# Mutating an antibody Fv against a TY-Chap domain

The starting design is an antibody Fv that sits mainly against strands of its target, the TY-Chap N-terminal domain-containing protein from Nocardia nova.

Target: MDEVVALVRRTLAATTGDGDDVAVLTAGAGFVQWLGYPDAVQIEITHPALAQRKSWWRRSSPPNPLREAKIAALTDLGFTQGPVNYGREISTTELDWDQIAAIIASVLDRVLDVRDADSISIETF

Starting design: VH: DVQLQESGPSLVKPSQTLSLTCSVTGDSVTSNYWSWIRKFPGNRLEYMGYVDTNGKTAYNPSLKSRISITRDTSKNQYYLDLNSVTTEDTATYYCANLAKGYWGQGTLVTVSA VL: DIVLTQSPATLSVTPGNSVSLSCRASQSISFLFHWYQQKSHESPRLLIKAISRLVSGIPSRFSGSGSGTDFTLSINSVETEDFGMYFCQQYSNQLYTFGGGTKLEIK

In silico complex, binder last:
């Protein structure tokens, strides 16, 4: 996972200075995406396993251990459910860029099931 | 200075495969995402798909059974193949990188018997 | 899949006046929402990325706003060079989609 941390760190550097300021990291059906600032990053996470199975005859889905484990991982990493996606905004007054990269790499590992950097597709703009 | 240029036939018969080439100069085809977009008569834009820096592709679901995007790193080109075309595939086709703002000039492809 | 509906389809304006172009999404979308301009005989160009971030080199009379399902491109004091097509665009679930466009034309 050091390769994943390094990849994320380079992508943060490319999207929090002069130039690009949006990143989308795709792994399988899931995404980690962020909006970069010189001193902060606004991160959002999407994965199909976080969705609840909906039924017209139920108010809520039955428990799903996989979904519950991914939500627990996100909560442990400081992410909360937003209107669309789970998200977290992190300022560099709170954590440095290396620590932020480690958090994003943990999301890629624990939520998107990334095992090597070659499985990640990156788009910045 | 990055430049993109589309090339290929301007007329294709129904049921055939539409094949286009994008020649990239000023950047490597392996250094960015490279996309195909088309503009229909009436000015509607449709994103078709991309090939990424690792050679992986993602396609618009409406086209996924008919589309293929490939690249040739030695020629610094990437390609569009669209199978089983109909007159509804008549459009101006662009090669592009949307995030960087790189666009070809576009090439009109007419599908007609 | 997410449908983007732009209104109005055509907007006629006298140079110097201000306008707003609307884009509505069929379901809530996050910040990967962009505005493009395409003038006659030109390729599209990115105006605004991530809802409200003005692209380098784009005049400050352009601005973007919105959230959830409702998004707006504003042009303060339209200039003759601004006439053309405007498209909203979003990215979600590996799917890029465009709105149907608004034609901005001289009144």
């Amino acid at each position: 996972m050091d390769e994943v941390v390094a990849l994320v760190r380079r992508t943060l550097a490319a999207t929090t200075g002069d130039g690009d300021d949006v990143a989308v990291l795709t792994a399988g059906a899931g995404f980690v995406q962020w909006l970069g600032y010189p001193d902060a990053v606004q991160i959002e996470i999407t994965h199909p396993a976080l969705a609840q199975r909906k039924s017209w005859w139920r108010r809520s889905s039955p428990p799903n251990p996989l979904r519950e484990a991914k939500i627990a991982a996100l909560t442990d990493l400081g992410f909360t459910q937003g209107p669309v996606n789970y998200g977290r905004e992190i300022s560099t007054t709170e954590l440095d860029w290396d620590q932020i990269a480690a958090i994003i790499a943990s999301v890629l590992d624990r939520v998107l099931d990334v095992r090597d950097a070659d499985s990640i597709s990156i788009e910045t703009f | 200075d990055v430049q993109l240029q589309e090339s290929g036939p301007s007329l294709v018969k129904p049921s055939q495969t539409l094949s286009l080439t994008c020649s990239v100069t000023g950047d490597s085809v392996t250094s960015n995402y490279w996309s195909w977009i088309r503009k229909f008569p009436g000015n509607r834009l449709e994103y078709m798909g991309y090939v990424d820096t690792n050679g992986k592709t993602a396609y618009n679901p409406s086209l996924k059974s008919r589309i293929s995007i490939t690249r040739d790193t030695s020629k610094n080109q990437y390609y569009l193949d669209l199978n089983s075309v109909t007159t509804e595939d008549t459009a101006t086709y662009y090669c592009a990188n949307l995030a960087k703002g790189y666009w070809g000039q576009g090439t009109l492809v007419t599908v007609s018997a | 899949d997410i449908v983007l509906t732009q209104s109005p389809a055509t907007l006629s304006v006298t140079p110097g006046n201000s306008v707003s172009l609307s884009c509505r999404a069929s379901q809530s979308i996050s910040f990967l929402f962009h505005w493009y301009q395409q003038k006659s005989h030109e390729s599209p160009r990115l105006l605004i990325k991530a809802i409200s971030r003005l692209v380098s080199g784009i005049p400050s009379r352009f601005s973007g706003s919105g959230s959830g399902t409702d998004f707006t491109l504003s042009i303060n004091s339209v200039e003759t060079e601004d006439f053309g097509m405007y498209f909203c665009q979003q990215y979600s679930n590996q799917l890029y989609t465009f709105g149907g466009g608004t034609k901005l034309e001289i009144k």

Numbering is sequential along each chain. Heavy Y33 lies against target S121, I122 and E123, while light F31 and L32 cover the area around target Q33. Heavy K100 pairs with target D20, and light K49 and R53 with target D21.

Every structure and binding effect here is a computed estimate, not a measurement. Each step mutates the parent, the best design so far.

## Step 1: heavy Y33H, D52L, K100G and light V55A

Q: What happens when all three heavy CDRs and light CDR-L2 change?

A: The variant is predicted to bind worse. Heavy Y33 hydrogen-bonded to target I122's backbone, heavy D52 to target S121, and heavy K100 paired with target D20; light V55 had no stable contact. The new pose is uncertain, so blame cannot be assigned.

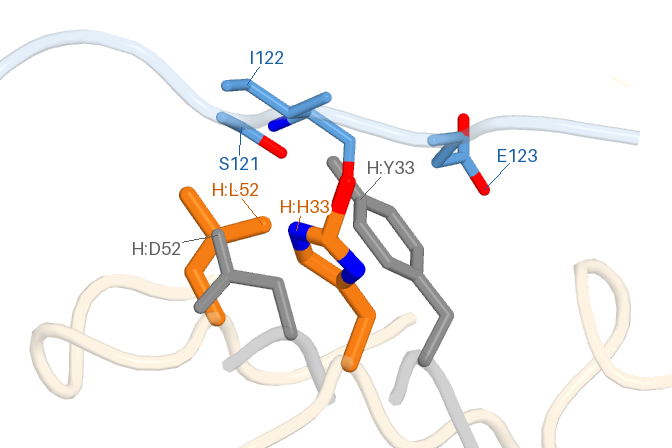
Heavy Y33H and D52L near target S121, I122 and E123, with old side chains gray, new ones orange and target residues blue. Dashes in these pictures mark polar contacts in a single prediction; only those that persist from model to model count as bonds in the text.

## Step 2: heavy Y33R, A99I and light S30W, F31S

Q: Can two rings go while two small residues grow?

A: This is predicted to diminish binding greatly, and no reliable pose emerges. Serine probably cannot replace light F31's packing on target Q33, W34, L35 and E44. Bulk at heavy 99 and light 30 might also crowd target F125 and V84, respectively.

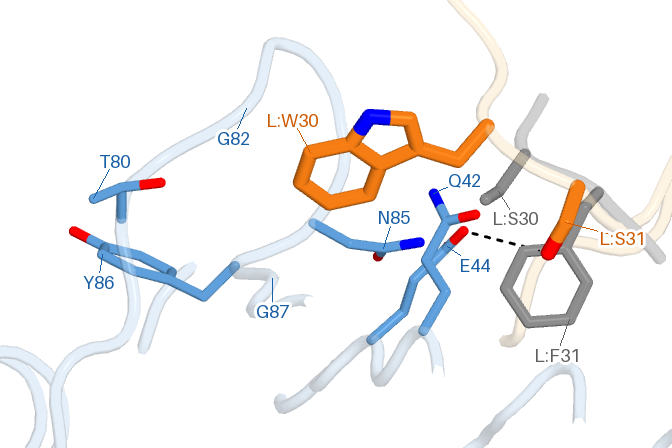
Light S30W and F31S near target Q42, E44 and N85.

## Step 3: light S30D, F31Y, A50P, R53P

Q: How do polar changes in CDR-L1 combine with prolines in CDR-L2?

A: They are expected to hurt badly. Light S30 hydrogen-bonded to target E44, which aspartate could repel. Proline cannot keep light R53's salt bridge to target D21 and may distort the loop. With the pose unresolved, these remain guesses.

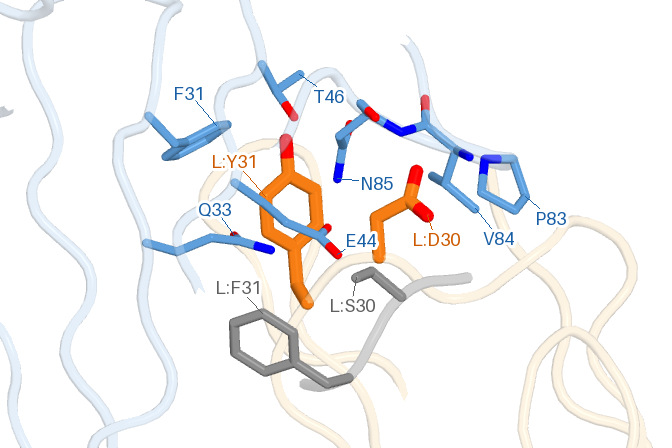
Light F31Y and S30D, overlaid on the parent's pose, near target Q33, E44 and V84.

## Step 4: light S30D, H34F, A50L, R53Y

Q: What if that aspartate comes with greasier side chains?

A: Predicted binding is much worse, with no dependable placement. Light H34 rested on target F125, and light A50 grazed target V22 and L35, so larger replacements may not fit. The charge changes at light 30 and 53 are equally suspect.

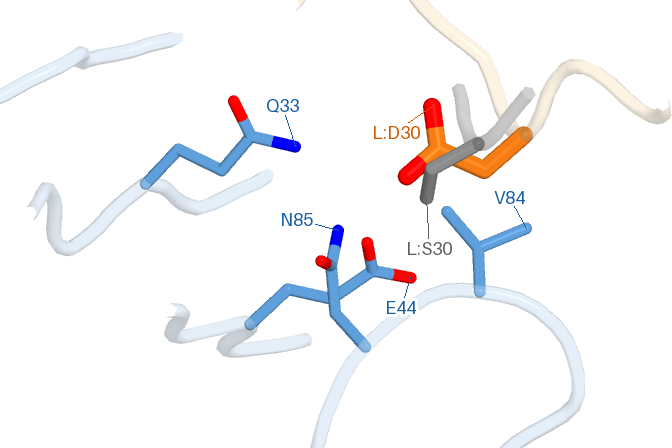
Light S30D near target Q33, E44, V84 and N85.

## Step 5: heavy K100G

Q: Does this CDR-H3 lysine matter by itself?

A: Removing it is expected to hurt. Its salt bridge to target D20 disappears, and glycine makes no lasting contact. The lost charge pair is the likely cause, though a floppier loop could contribute.

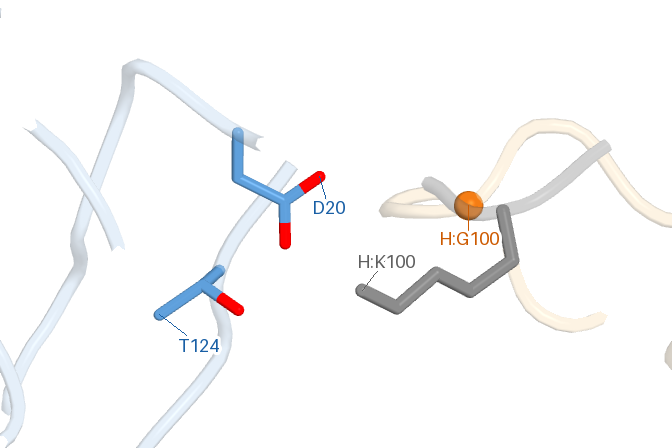
Heavy K100G near target D20 and T124.

## Step 6: light R53Y

Q: Can tyrosine stand in for arginine in CDR-L2?

A: The swap is predicted to diminish binding, and the pose becomes unreliable. Arginine formed a salt bridge with target D21, packed on L35 and hydrogen-bonded to the G36 backbone. A neutral ring probably cannot combine those roles.

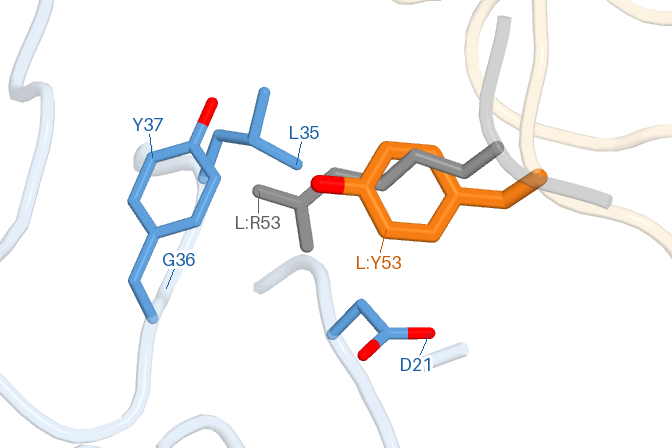
Light R53Y near target D21, L35, G36 and Y37.

## Step 7: heavy K100Q and light S28G, S30D, F31W

Q: What follows from neutralizing heavy 100 and remodelling CDR-L1?

A: The design is predicted to bind far worse, without a settled pose. Glutamine cannot form the salt bridge to target D20, and aspartate again replaces the serine beside target E44. The effects of glycine and tryptophan cannot be separated from these.

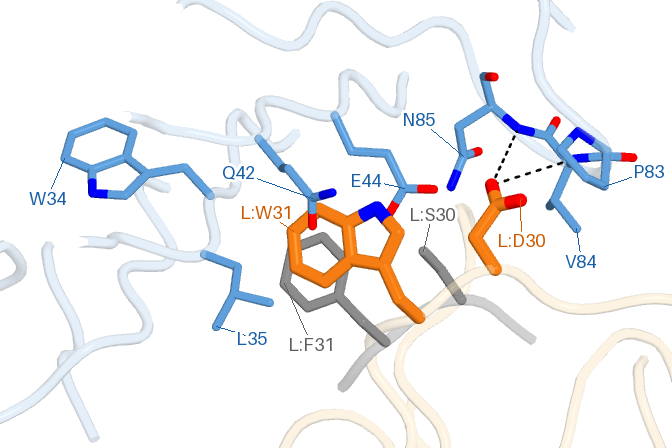
Light F31W and S30D near target W34, L35, E44 and V84.

## Step 8: light I29E

Q: Can a residue at the interface's edge take a charge?

A: This mutation is expected to hurt severely. Isoleucine only brushed target V84, so contacts explain little. This CDR-L1 position commonly points inward, and burying a charge could unsettle the loop, consistent with the uncertain pose.

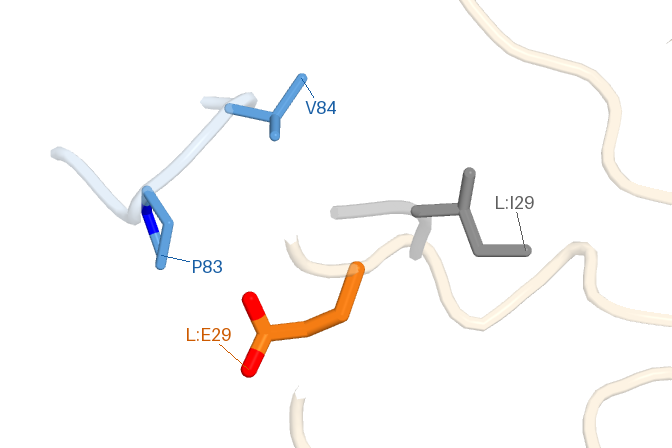
Light I29E near target P83 and V84.

## Step 9: heavy Y33D and light F31S, L32R, Y96D

Q: Can polar side chains replace these rings and a leucine?

A: Predicted binding falls sharply, and the placement is doubtful. Light L32 packed on target V24, Q33 and F125, a largely greasy setting for arginine. Both new aspartates replace tyrosines that touched target E123, inviting repulsion.

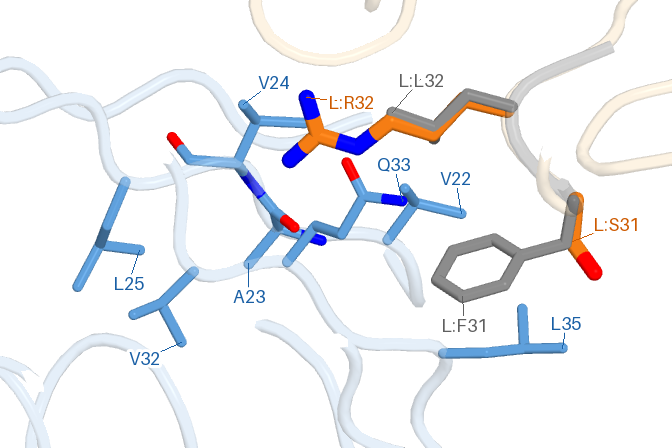
Light F31S and L32R, overlaid on the parent's pose, near target V24, Q33 and L35.

## Step 10: light I29T

Q: What about a small, uncharged residue here?

A: Threonine is predicted to bind worse, though the drop is smaller than with glutamate. Again no trustworthy pose appears. Both results suggest that isoleucine's hydrophobic bulk supports CDR-L1 and matters more than its faint touch on target V84.

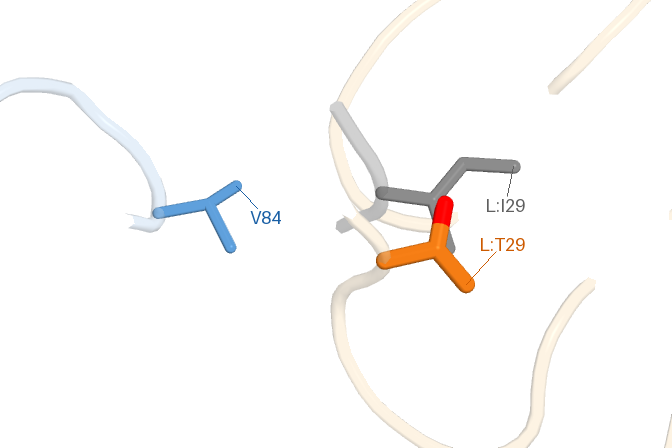
Light I29T near target V84.

## Step 11: heavy Y33F

Q: What does removing this CDR-H1 hydroxyl do?

A: It is predicted to boost binding greatly, and this variant becomes the parent. The ring still packs on target S121 and E123 but gives up its I122 contact, hydrogen bond included. Elsewhere, light R53 gains a hydrogen bond to target D21's backbone. Perhaps the hydroxyl was costly to bury, but the contacts do not explain so large a gain.

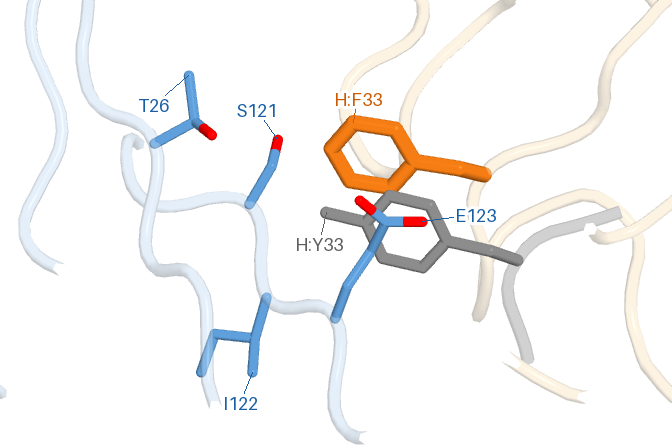
Heavy Y33F near target T26, S121, I122 and E123.

## Step 12: heavy D52L, A58F and light Y91F, Q94G

Q: How do less polar residues fare in CDR-H2 and CDR-L3?

A: Together they are expected to help, and all four enter the parent. Heavy L52 trades aspartate's hydrogen bond to target S121 for packing on T26 as well as S121. Light F91 packs on target V24 and F31, where tyrosine in the parent only skimmed V24 and T26.

Light G94 loses glutamine's hydrogen bond to target G28's backbone, while heavy K56 gains one there. Heavy N54 loses its bond to target D118, and heavy 58 makes no steady contact before or after. Better nonpolar packing is a plausible cause, but no mutation can be credited alone.

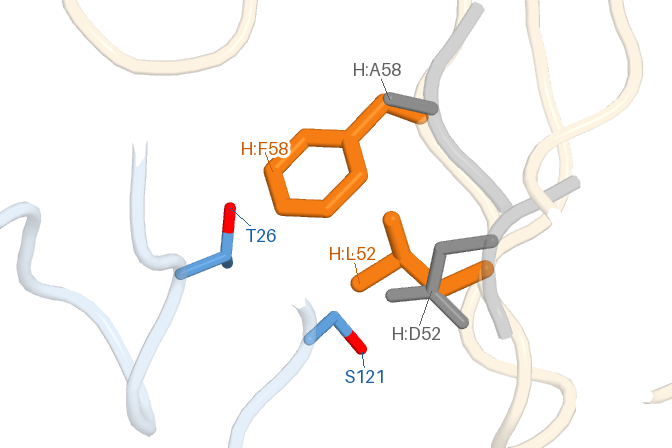
Heavy D52L and A58F near target T26 and S121.

## Step 13: light L32F

Q: Does a ring suit this CDR-L1 position?

A: Phenylalanine is predicted to bind much worse. It keeps target Q33 but exchanges V24 for V22. Light F31 shifts from target Q33 to Q42, and light R53 loses hydrogen bonds to target Y37 and the D21 backbone. The larger side chain appears to displace its neighbors.

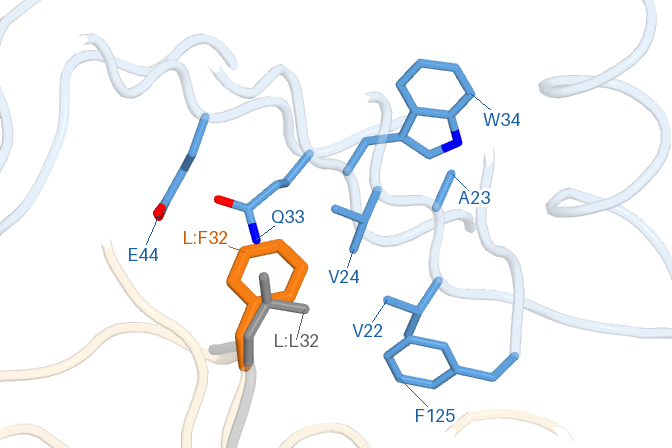
Light L32F near target V22, V24, Q33 and F125.

## Step 14: light Y96L

Q: Can leucine replace this CDR-L3 tyrosine?

A: The change is expected to hurt greatly. The hydrogen bond to target E123 vanishes, and leucine finds no stable partner. Heavy F33 and A99 also lose packing along target S121 to E123, suggesting that the tyrosine helps seat the heavy chain.

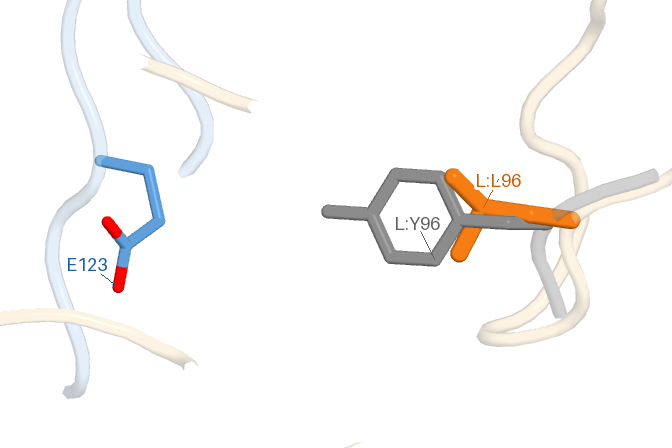
Light Y96L near target E123.

## The final design

The best design comes from step 12 and is predicted to bind far better than the start, with a confidently modelled interface. It carries heavy Y33F, D52L and A58F, and light Y91F and Q94G.

Final design: VH: DVQLQESGPSLVKPSQTLSLTCSVTGDSVTSNFWSWIRKFPGNRLEYMGYVLTNGKTFYNPSLKSRISITRDTSKNQYYLDLNSVTTEDTATYYCANLAKGYWGQGTLVTVSA VL: DIVLTQSPATLSVTPGNSVSLSCRASQSISFLFHWYQQKSHESPRLLIKAISRLVSGIPSRFSGSGSGTDFTLSINSVETEDFGMYFCQQFSNGLYTFGGGTKLEIK

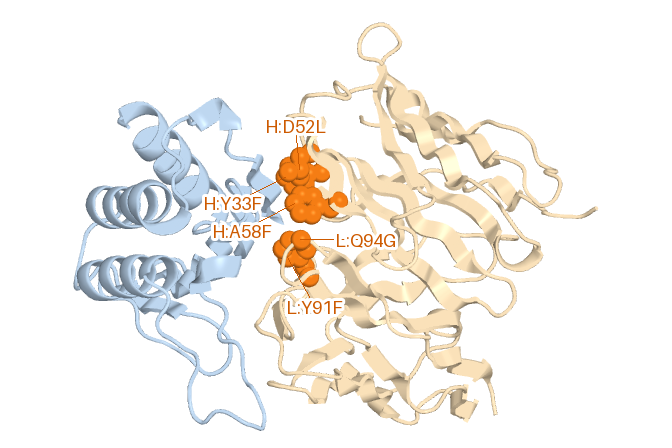
The final complex, with the target pale blue, the binder pale orange and mutated side chains as orange spheres.

## What this target wants

The predictions favor nonpolar packing on the target's strands: phenylalanine at heavy 33, light L32 against target V24, and the retained ring of light F31. Heavy L52 and light F91 also fit, though their support comes only from a group of mutations.

The target's acids call for complementary partners: heavy K100 for D20, light R53 and the untested K49 for D21, and the hydroxyls of light Y96 for E123 and light S30 for E44.

The predictions argue against removing the positive charges at heavy 100 and light 53, enlarging light 32, making light 29 polar or losing tyrosine at light 96. New acids beside target E44 or E123 also look unfavorable, although they were tried only in combinations.